# Nanobody edits against a Lachnoanaerobaculum transcriptional regulator

The target was a transcriptional regulator from Lachnoanaerobaculum, possibly a single domain of the protein. Its site was largely helical, with nonpolar side chains set among charged residues and polar loops.

Target sequence: MGIAKNIKKCLLDKNMKISDLASLLNTDVKALSVKLSRDSLNYKSIENIVNALDCDIRLVDKKTNTIY

Starting nanobody (VHH): QVQLVESGGGLVQAGGSLRLSCAASGNIARTSVMGWYRQTPGSQRELVATIAYRNGNFAGNTNYVDSVKGRFTISGDNAKNTVYLQMSSLKPEDTAVYYCNLLTLSTSGRGIEHYWGQGTQVTVSS

Computed backbone of the complex, before any changes:
Amino acid sequence: MGIAKNIKKCLLDKNMKISDLASLLNTDVKALSVKLSRDSLNYKSIENIVNALDCDIRLVDKKTNTIY
Amino acid sequence: QVQLVESGGGLVQAGGSLRLSCAASGNIARTSVMGWYRQTPGSQRELVATIAYRNGNFAGNTNYVDSVKGRFTISGDNAKNTVYLQMSSLKPEDTAVYYCNLLTLSTSGRGIEHYWGQGTQVTVSS
């Protein structure tokens, strides 16, 4: 399950369209929409999106549940 | 609870320049966009120029409507929480009410919010 699916679910939960996210990022909505639909975001773009949504990305150890 | 105060509008001849200012009072969210829209009677507000605000800094990508590229410049003063629109080579078609705007993630967790100033008239005579 790619990160784009999680981002889209977050947008739905926040009652946000992709156009709202593009506006908040001050970026082109067509380019953003294509990258989300193809799940082709690089990590820096993912960080920017997640930060704009007031979310975090964490590593979680599957054995210890340690959050980095 | 952000309030936006515009200044700098007025009457200018074609080819002239004006500088609009918009000061934000209150706390600006870490991820925001500030900028300028304009409106003529009978039309919807049109985006003119925007600048990203990230954690206290007006640093990052800017966006302009095609009709003002090369003539208008948006910039910000981090210490004053103020954005500027430097308008040069003004044309009669730039005549409009210019509104300052702040776009941010809603604190309610429901969508985005726009905050608007009261508007300042720019009139460009031929």

Numbering is sequential along each chain, not an antibody scheme. All structures and binding changes were computed, and none was measured experimentally.

Initially, the binder's CDR1 lay against target L24, N26, A52 and D54. CDR2 and framework N61 hydrogen-bonded along target L24 to N26, while CDR3 reached target K14, M16, D20, S23, L24 and L53. Each candidate was made from, and compared with, the baseline, the best design up to that point. All edits were in the binder.

## 1. G111P/I112M

Computed binding went down with G111P/I112M. In CDR3, G111 had formed a backbone-to-backbone hydrogen bond with target K14, and I112 had rested on target D20. The candidate could not be placed reliably. Proline lacks an amide hydrogen and restricts the backbone, which may have disrupted that pairing.

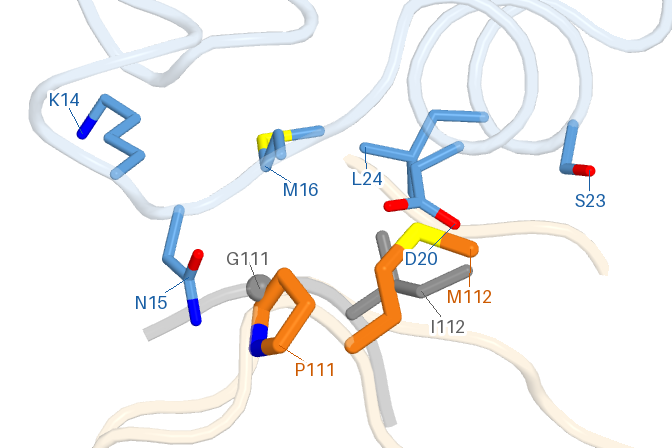
G111P/I112M near target K14 and D20, with old side chains gray, new ones orange and target residues blue. These views use one predicted model apiece and draw its polar contacts as dashes; the discussion ignores those that don't recur across predictions.

## 2. T50Y/L105A

T50Y/L105A lowered computed binding sharply and left the pose uncertain. T50 in CDR2 had hydrogen-bonded to target N26, and L105 in CDR3 had packed against target M16, L24 and L53. Tyrosine may have crowded the polar contact, while alanine was probably too short to cover the hydrophobic patch.

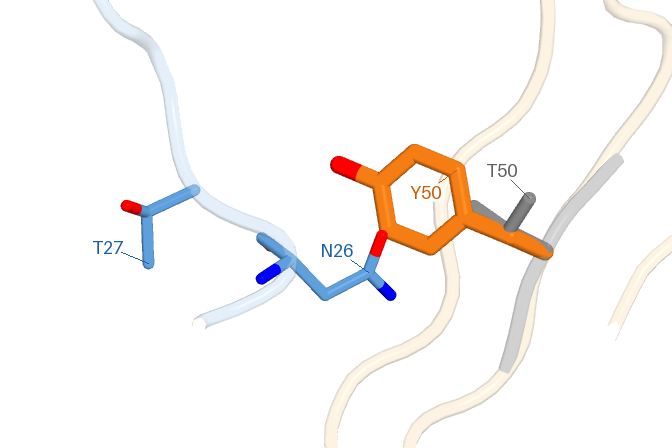
T50Y beside target N26 and T27, overlaid on the baseline pose.

## 3. V33T/A52G

With V33T/A52G, computed binding went up, giving a new baseline. V33 in CDR1 had only packed on target L24 and N26. The similarly sized T33 hydrogen-bonded to the backbone of target S23, L24 and N26, suggesting that this spot suited a hydroxyl. Binder G52, like the alanine before it, merely grazed target N26.

Binder G109 also gained a backbone hydrogen bond to target K14, while binder R54 and N61 lost bonds to the backbone of target L24 and L25, respectively. Neither edit was tested alone.

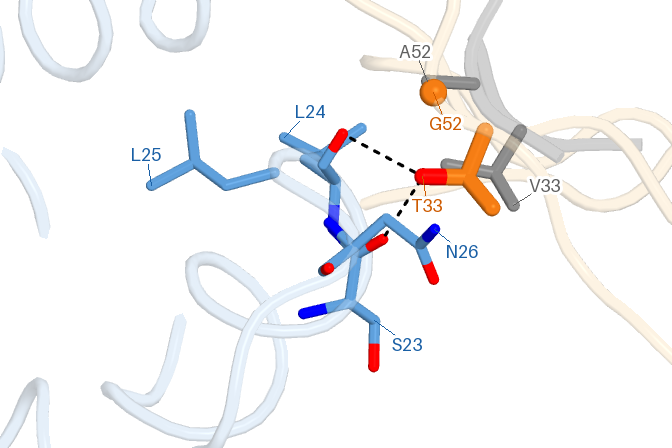
V33T/A52G beside target S23 to N26.

## 4. N55Y/I112L

N55Y/I112L raised computed binding, and both edits were carried forward. N55 in CDR2 had made no lasting contact, whereas Y55 packed on and hydrogen-bonded to target N51, plausibly through its longer reach. Binder L112 kept the isoleucine's contacts with target D20 and L24 and added M16. Binder N61 regained its bond to the target L25 backbone.

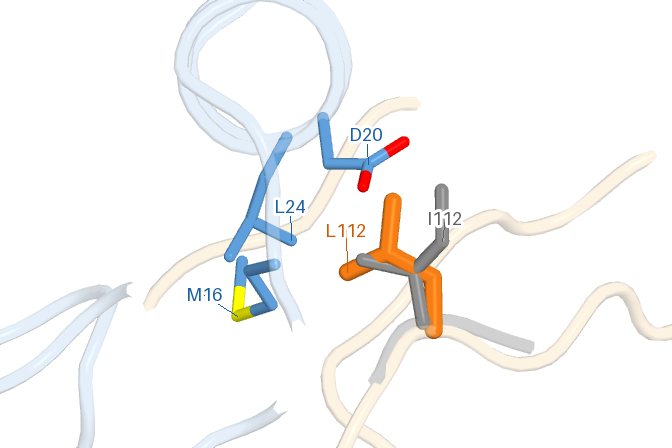
I112L near target M16, D20 and L24.

## 5. T31I/G109E

Computed binding fell steeply for T31I/G109E, and no dependable pose emerged. T31 in CDR1 had rested on target A52, and the backbone of G109 in CDR3 had bonded to target K14. Glutamate might complement a lysine, but replacing glycine could also have strained the loop.

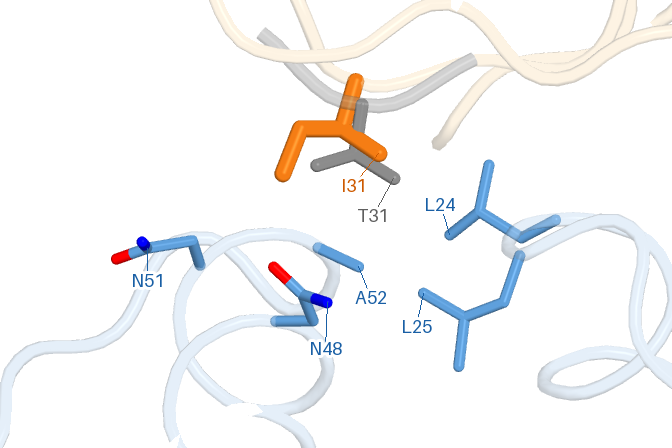
T31I near target N48, N51 and A52.

## 6. S32Y/L112Y

S32Y/L112Y caused a large drop in computed binding. Binder S32 had only brushed target L24, while binder L112 had covered target M16, D20 and L24. The candidate's placement was unresolved, and either aromatic ring may have been too bulky.

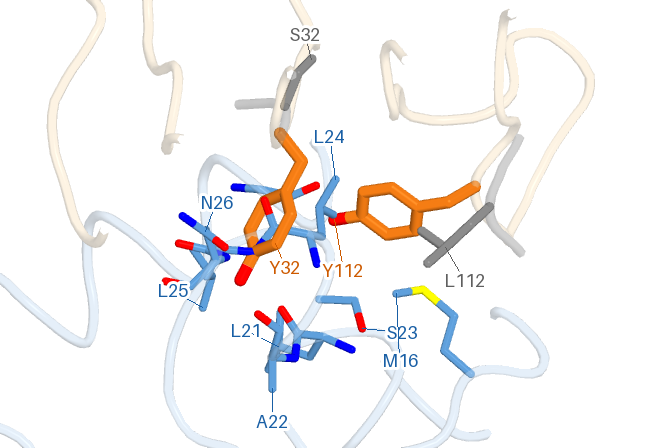
S32Y/L112Y around target M16 and L24, overlaid on the baseline pose.

## 7. T31S/T104S

Computed binding declined with T31S/T104S, each of which removed a methyl group. Binder S31 still met target A52, S104 in CDR3 still skimmed target L24, and binder R54 gained packing on target L25. These contacts did not explain the decline.

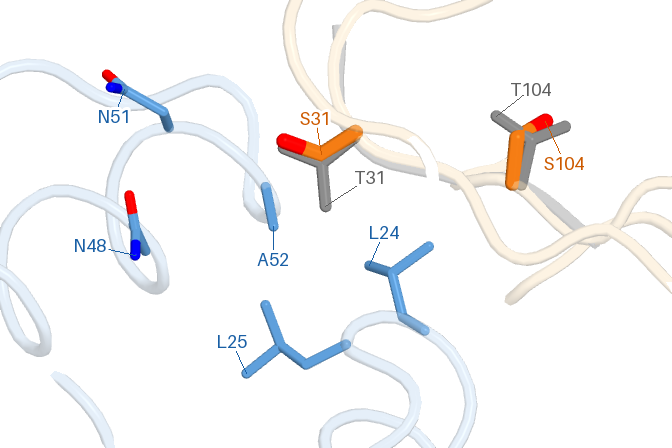
T31S/T104S near target L24 and A52.

## 8. T31V/S32L

For T31V/S32L, computed binding went down and the nanobody adopted a different pose. Binder V31 had no stable contact in place of threonine's packing on target A52. Binder position 32, previously near target L24, now bonded through its backbone to target N15. This more hydrophobic CDR1 apparently fitted the original arrangement less well.

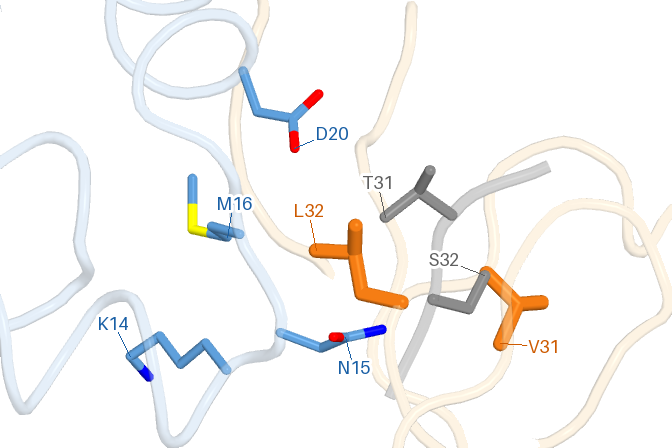
T31V/S32L near target K14, N15 and M16, with the old binder laid onto the new pose.

## 9. T31M/L103M

T31M/L103M reduced computed binding. Binder M31 extended the contact with target A52 to N48 and N51, and M103 in CDR3 lay on target S23 as leucine had. Binder N63 gained a bond to the target N26 backbone, while binder T33 lost one. The flexibility of the methionines may have offset the wider contact.

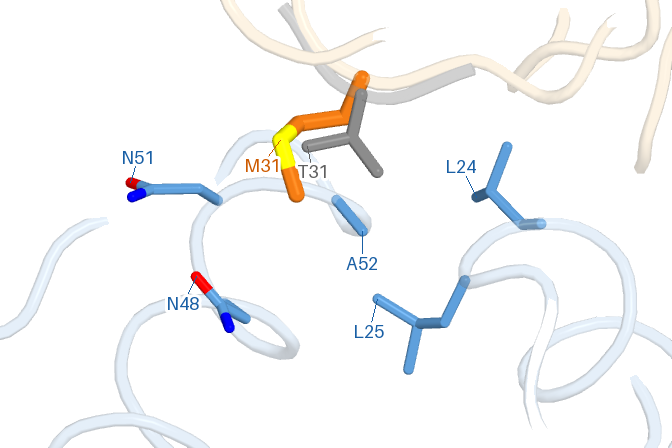
T31M near target N48, N51 and A52.

## 10. G52A/T107P

Computed binding decreased with G52A/T107P. The restored binder A52 lightly touched target L25 as well as N26, and CDR3 position 107 remained without a persistent contact. Binder T50 gained a backbone bond to target N26, but binder N61 lost its bonds to the backbone of target L25 and N26. Either the added methyl or the stiffer loop could have shifted the fit.

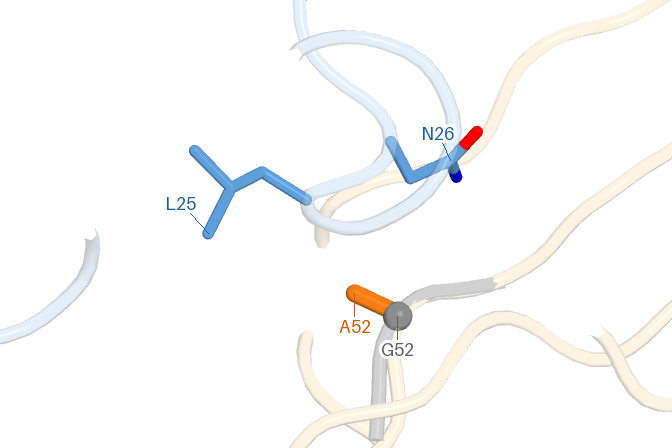
G52A beside target L25 and N26.

## 11. T31I/R54F

Computed binding rose with T31I/R54F, which became the baseline. Binder I31 packed on target N48 and N51 in addition to A52. In CDR2, R54 had bonded to the target L25 backbone and touched target N48, whereas F54 packed on L25, a natural partner for a nonpolar ring. Binder Y55 gained a hydrogen bond to target N48, and binder T33 lost its bond to the target N26 backbone.

Since T31I also appeared in candidate 5, G109E was the likelier cause of that loss, although R54F may have helped accommodate the isoleucine here.

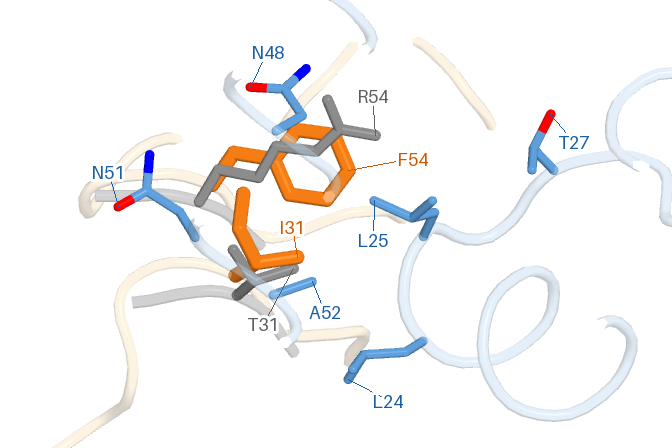
T31I/R54F near target L25, N48, N51 and A52.

## 12. G52R/L112K

G52R/L112K sent computed binding far down, with no credible pose. Binder G52 had sat at the edge of target N26, possibly leaving little room for arginine. Binder L112 had packed on target D20 and L24; lysine might pair with the aspartate but would bring charge against the leucine.

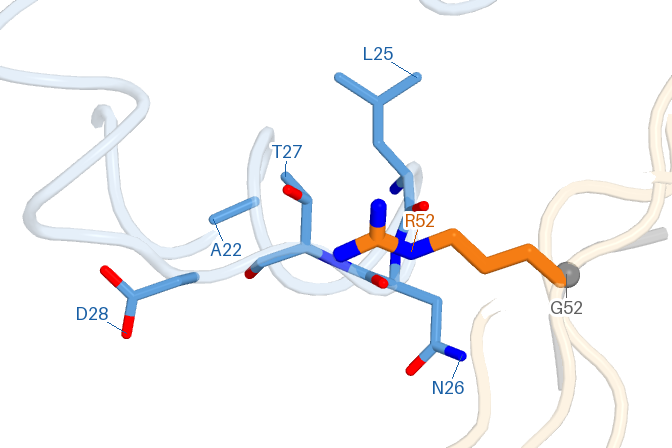
G52R near target L25 to D28, overlaid on the baseline pose.

## 13. T33L/F54R

A large fall in computed binding followed T33L/F54R. Binder L33 still touched target N26 but had no hydroxyl for the backbone of target S23 and L24. Binder R54 traded packing on target L25 for a bond to its backbone, and binder I31 lost target N48. Earlier baselines had tolerated R54, so suspicion fell mainly on L33.

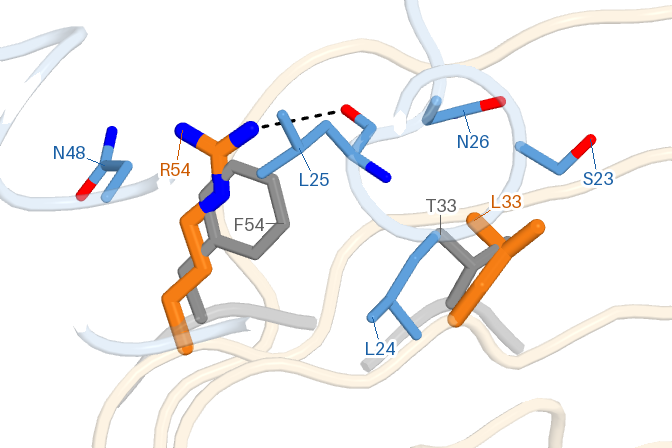
T33L/F54R near target S23 to N26 and N48.

## 14. G109K/R110W

Computed binding dropped greatly with G109K/R110W, and the complex could not be modelled with confidence. Binder G109 had bonded to target K14, while binder R110 had packed on K14 and bonded to the target D13 backbone. Both replacements tried for G109 accompanied large losses, consistent with a need for glycine, though tryptophan also removed the arginine's polar group.

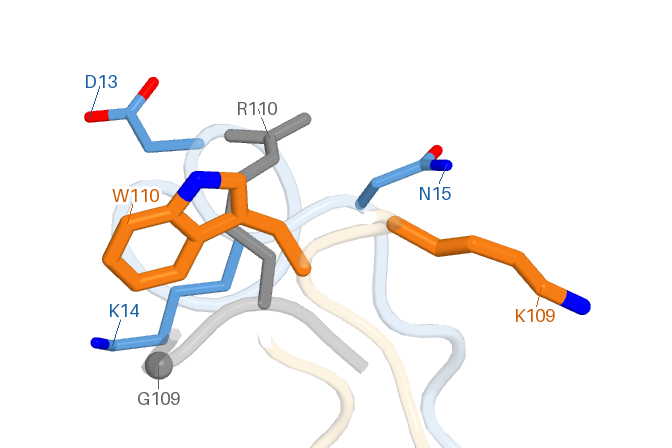
G109K/R110W beside target D13, K14 and N15.

## 15. T33L/G52R

T33L/G52R cut computed binding substantially. Binder L33 again lacked threonine's bonds to the backbone of target S23 and L24. Binder R52 reached target L25 while binder F54 lost that contact, suggesting competition for space. Binder Y55 also lost its bond to target N48, and binder L112 its packing on target L24.

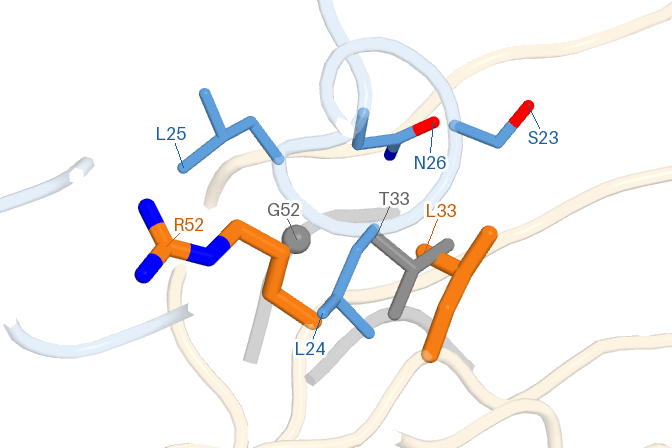
T33L/G52R beside target S23 to N26.

## 16. I31T/G52D

With I31T/G52D, computed binding went down markedly and the pose became indeterminate. Binder I31 had covered target N48, N51 and A52, but threonine had served in earlier baselines. The likelier problem was binder D52, which introduced bulk and charge where glycine had just cleared target N26.

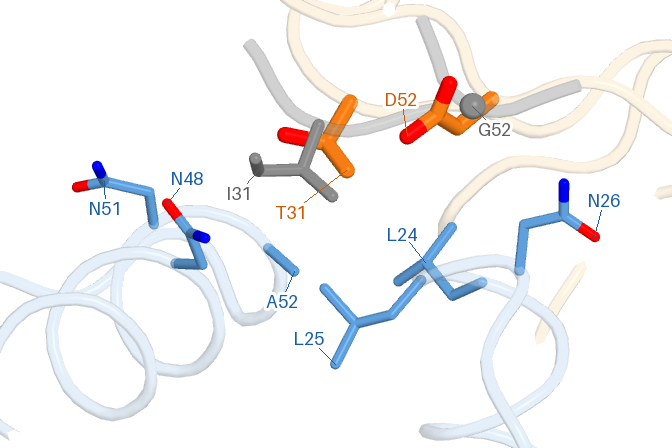
I31T/G52D near target N26, N48, N51 and A52.

## 17. I31E/L105W

Computed binding was much lower for I31E/L105W, which yielded no trustworthy placement. Binder E31 put a charge where isoleucine had packed on target N48, N51 and A52. Binder W105 may have overfilled the space leucine had occupied against target M16 and L53.

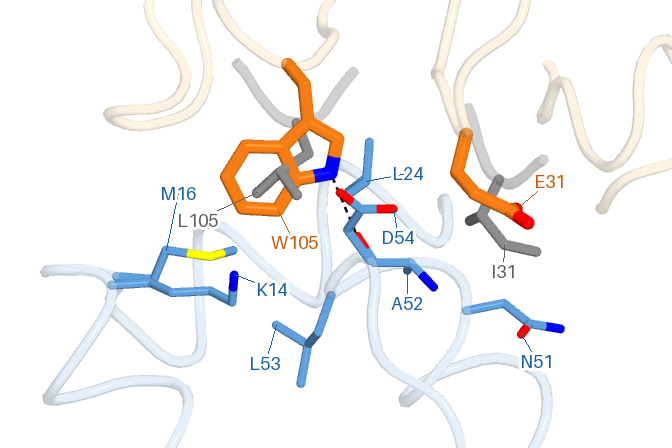
I31E/L105W near target M16, N51, A52 and L53.

## 18. R30T/T33N

R30T/T33N brought computed binding down. In CDR1, R30 had hydrogen-bonded to target N51, whereas the shorter T30 only packed against it. Binder N33 kept the bond to the target S23 backbone and gained one to target N26, but now only packed on target L24. This retained polarity may explain why the loss was smaller than in the T33L candidates.

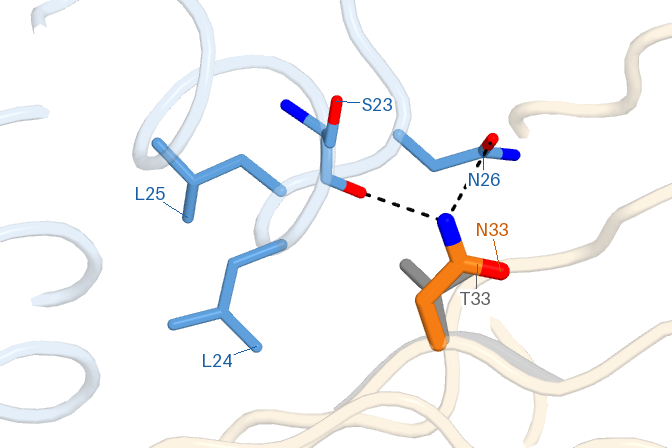
T33N beside target S23 to N26.

## 19. S32K/L105D

Computed binding fell heavily with S32K/L105D, and the binder's position was left in doubt. Binder K32 added length and charge where serine had scarcely met target L24. Binder D105 replaced the leucine packed against target M16 and L53, a nonpolar setting that probably disfavored a carboxylate.

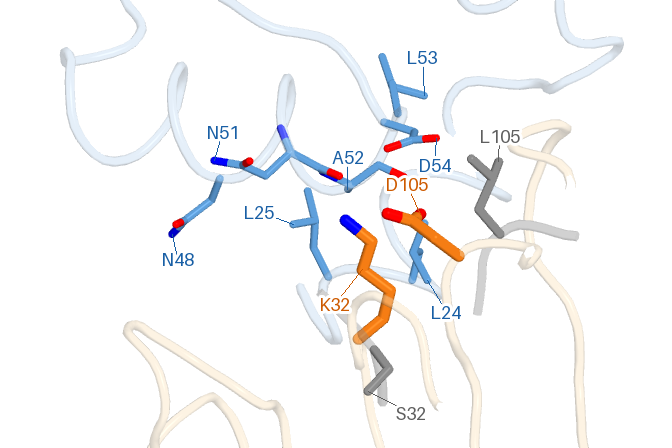
S32K/L105D near target L24 and L53, overlaid on the baseline pose.

## Final design and site preferences

Candidate 11 was the best overall, carrying T31I/V33T/A52G/R54F/N55Y/I112L. Its computed binding was far above that of the starting nanobody, and its predicted interface was moderately confident.

Final sequence: QVQLVESGGGLVQAGGSLRLSCAASGNIARISTMGWYRQTPGSQRELVATIGYFYGNFAGNTNYVDSVKGRFTISGDNAKNTVYLQMSSLKPEDTAVYYCNLLTLSTSGRGLEHYWGQGTQVTVSS

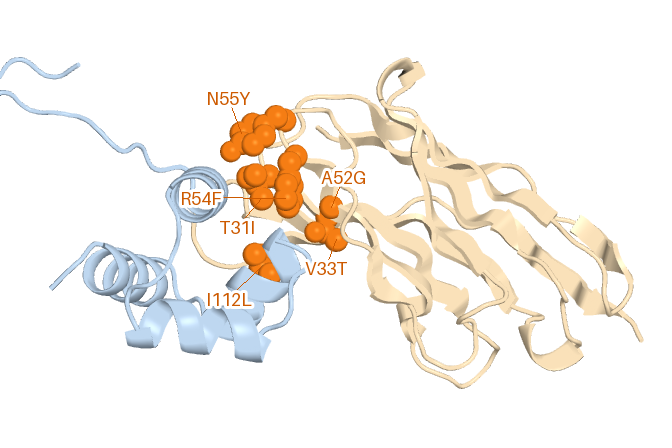
The final complex, with the target pale blue, the binder pale orange and side chains changed from the start as orange spheres.

Because edits came in pairs, preferences at single positions remain inferences. Around target S23 to N26, the predictions favor compact polar binder residues: T33 for the backbone, and T50, N61 and N63 for N26, with tiny G52 alongside. At target N48, N51 and A52, they favor binder I31 for packing, with R30 and Y55 supplying hydrogen bonds.

Moderately sized hydrophobic binder residues are favored elsewhere: F54 on target L25, L103 on target S23, L105 on target M16 and L53, and L112 on target D20 and L24. Binder G109, R110 and G111 hold the CDR3 loop against target D13 and K14.

In the binder, the predictions argue against replacing those CDR3 glycines, placing leucine at 33, or enlarging positions 32, 50 and 52. They also disfavor charge at 31, charge or large rings at 105 and 112, and shrinking L105.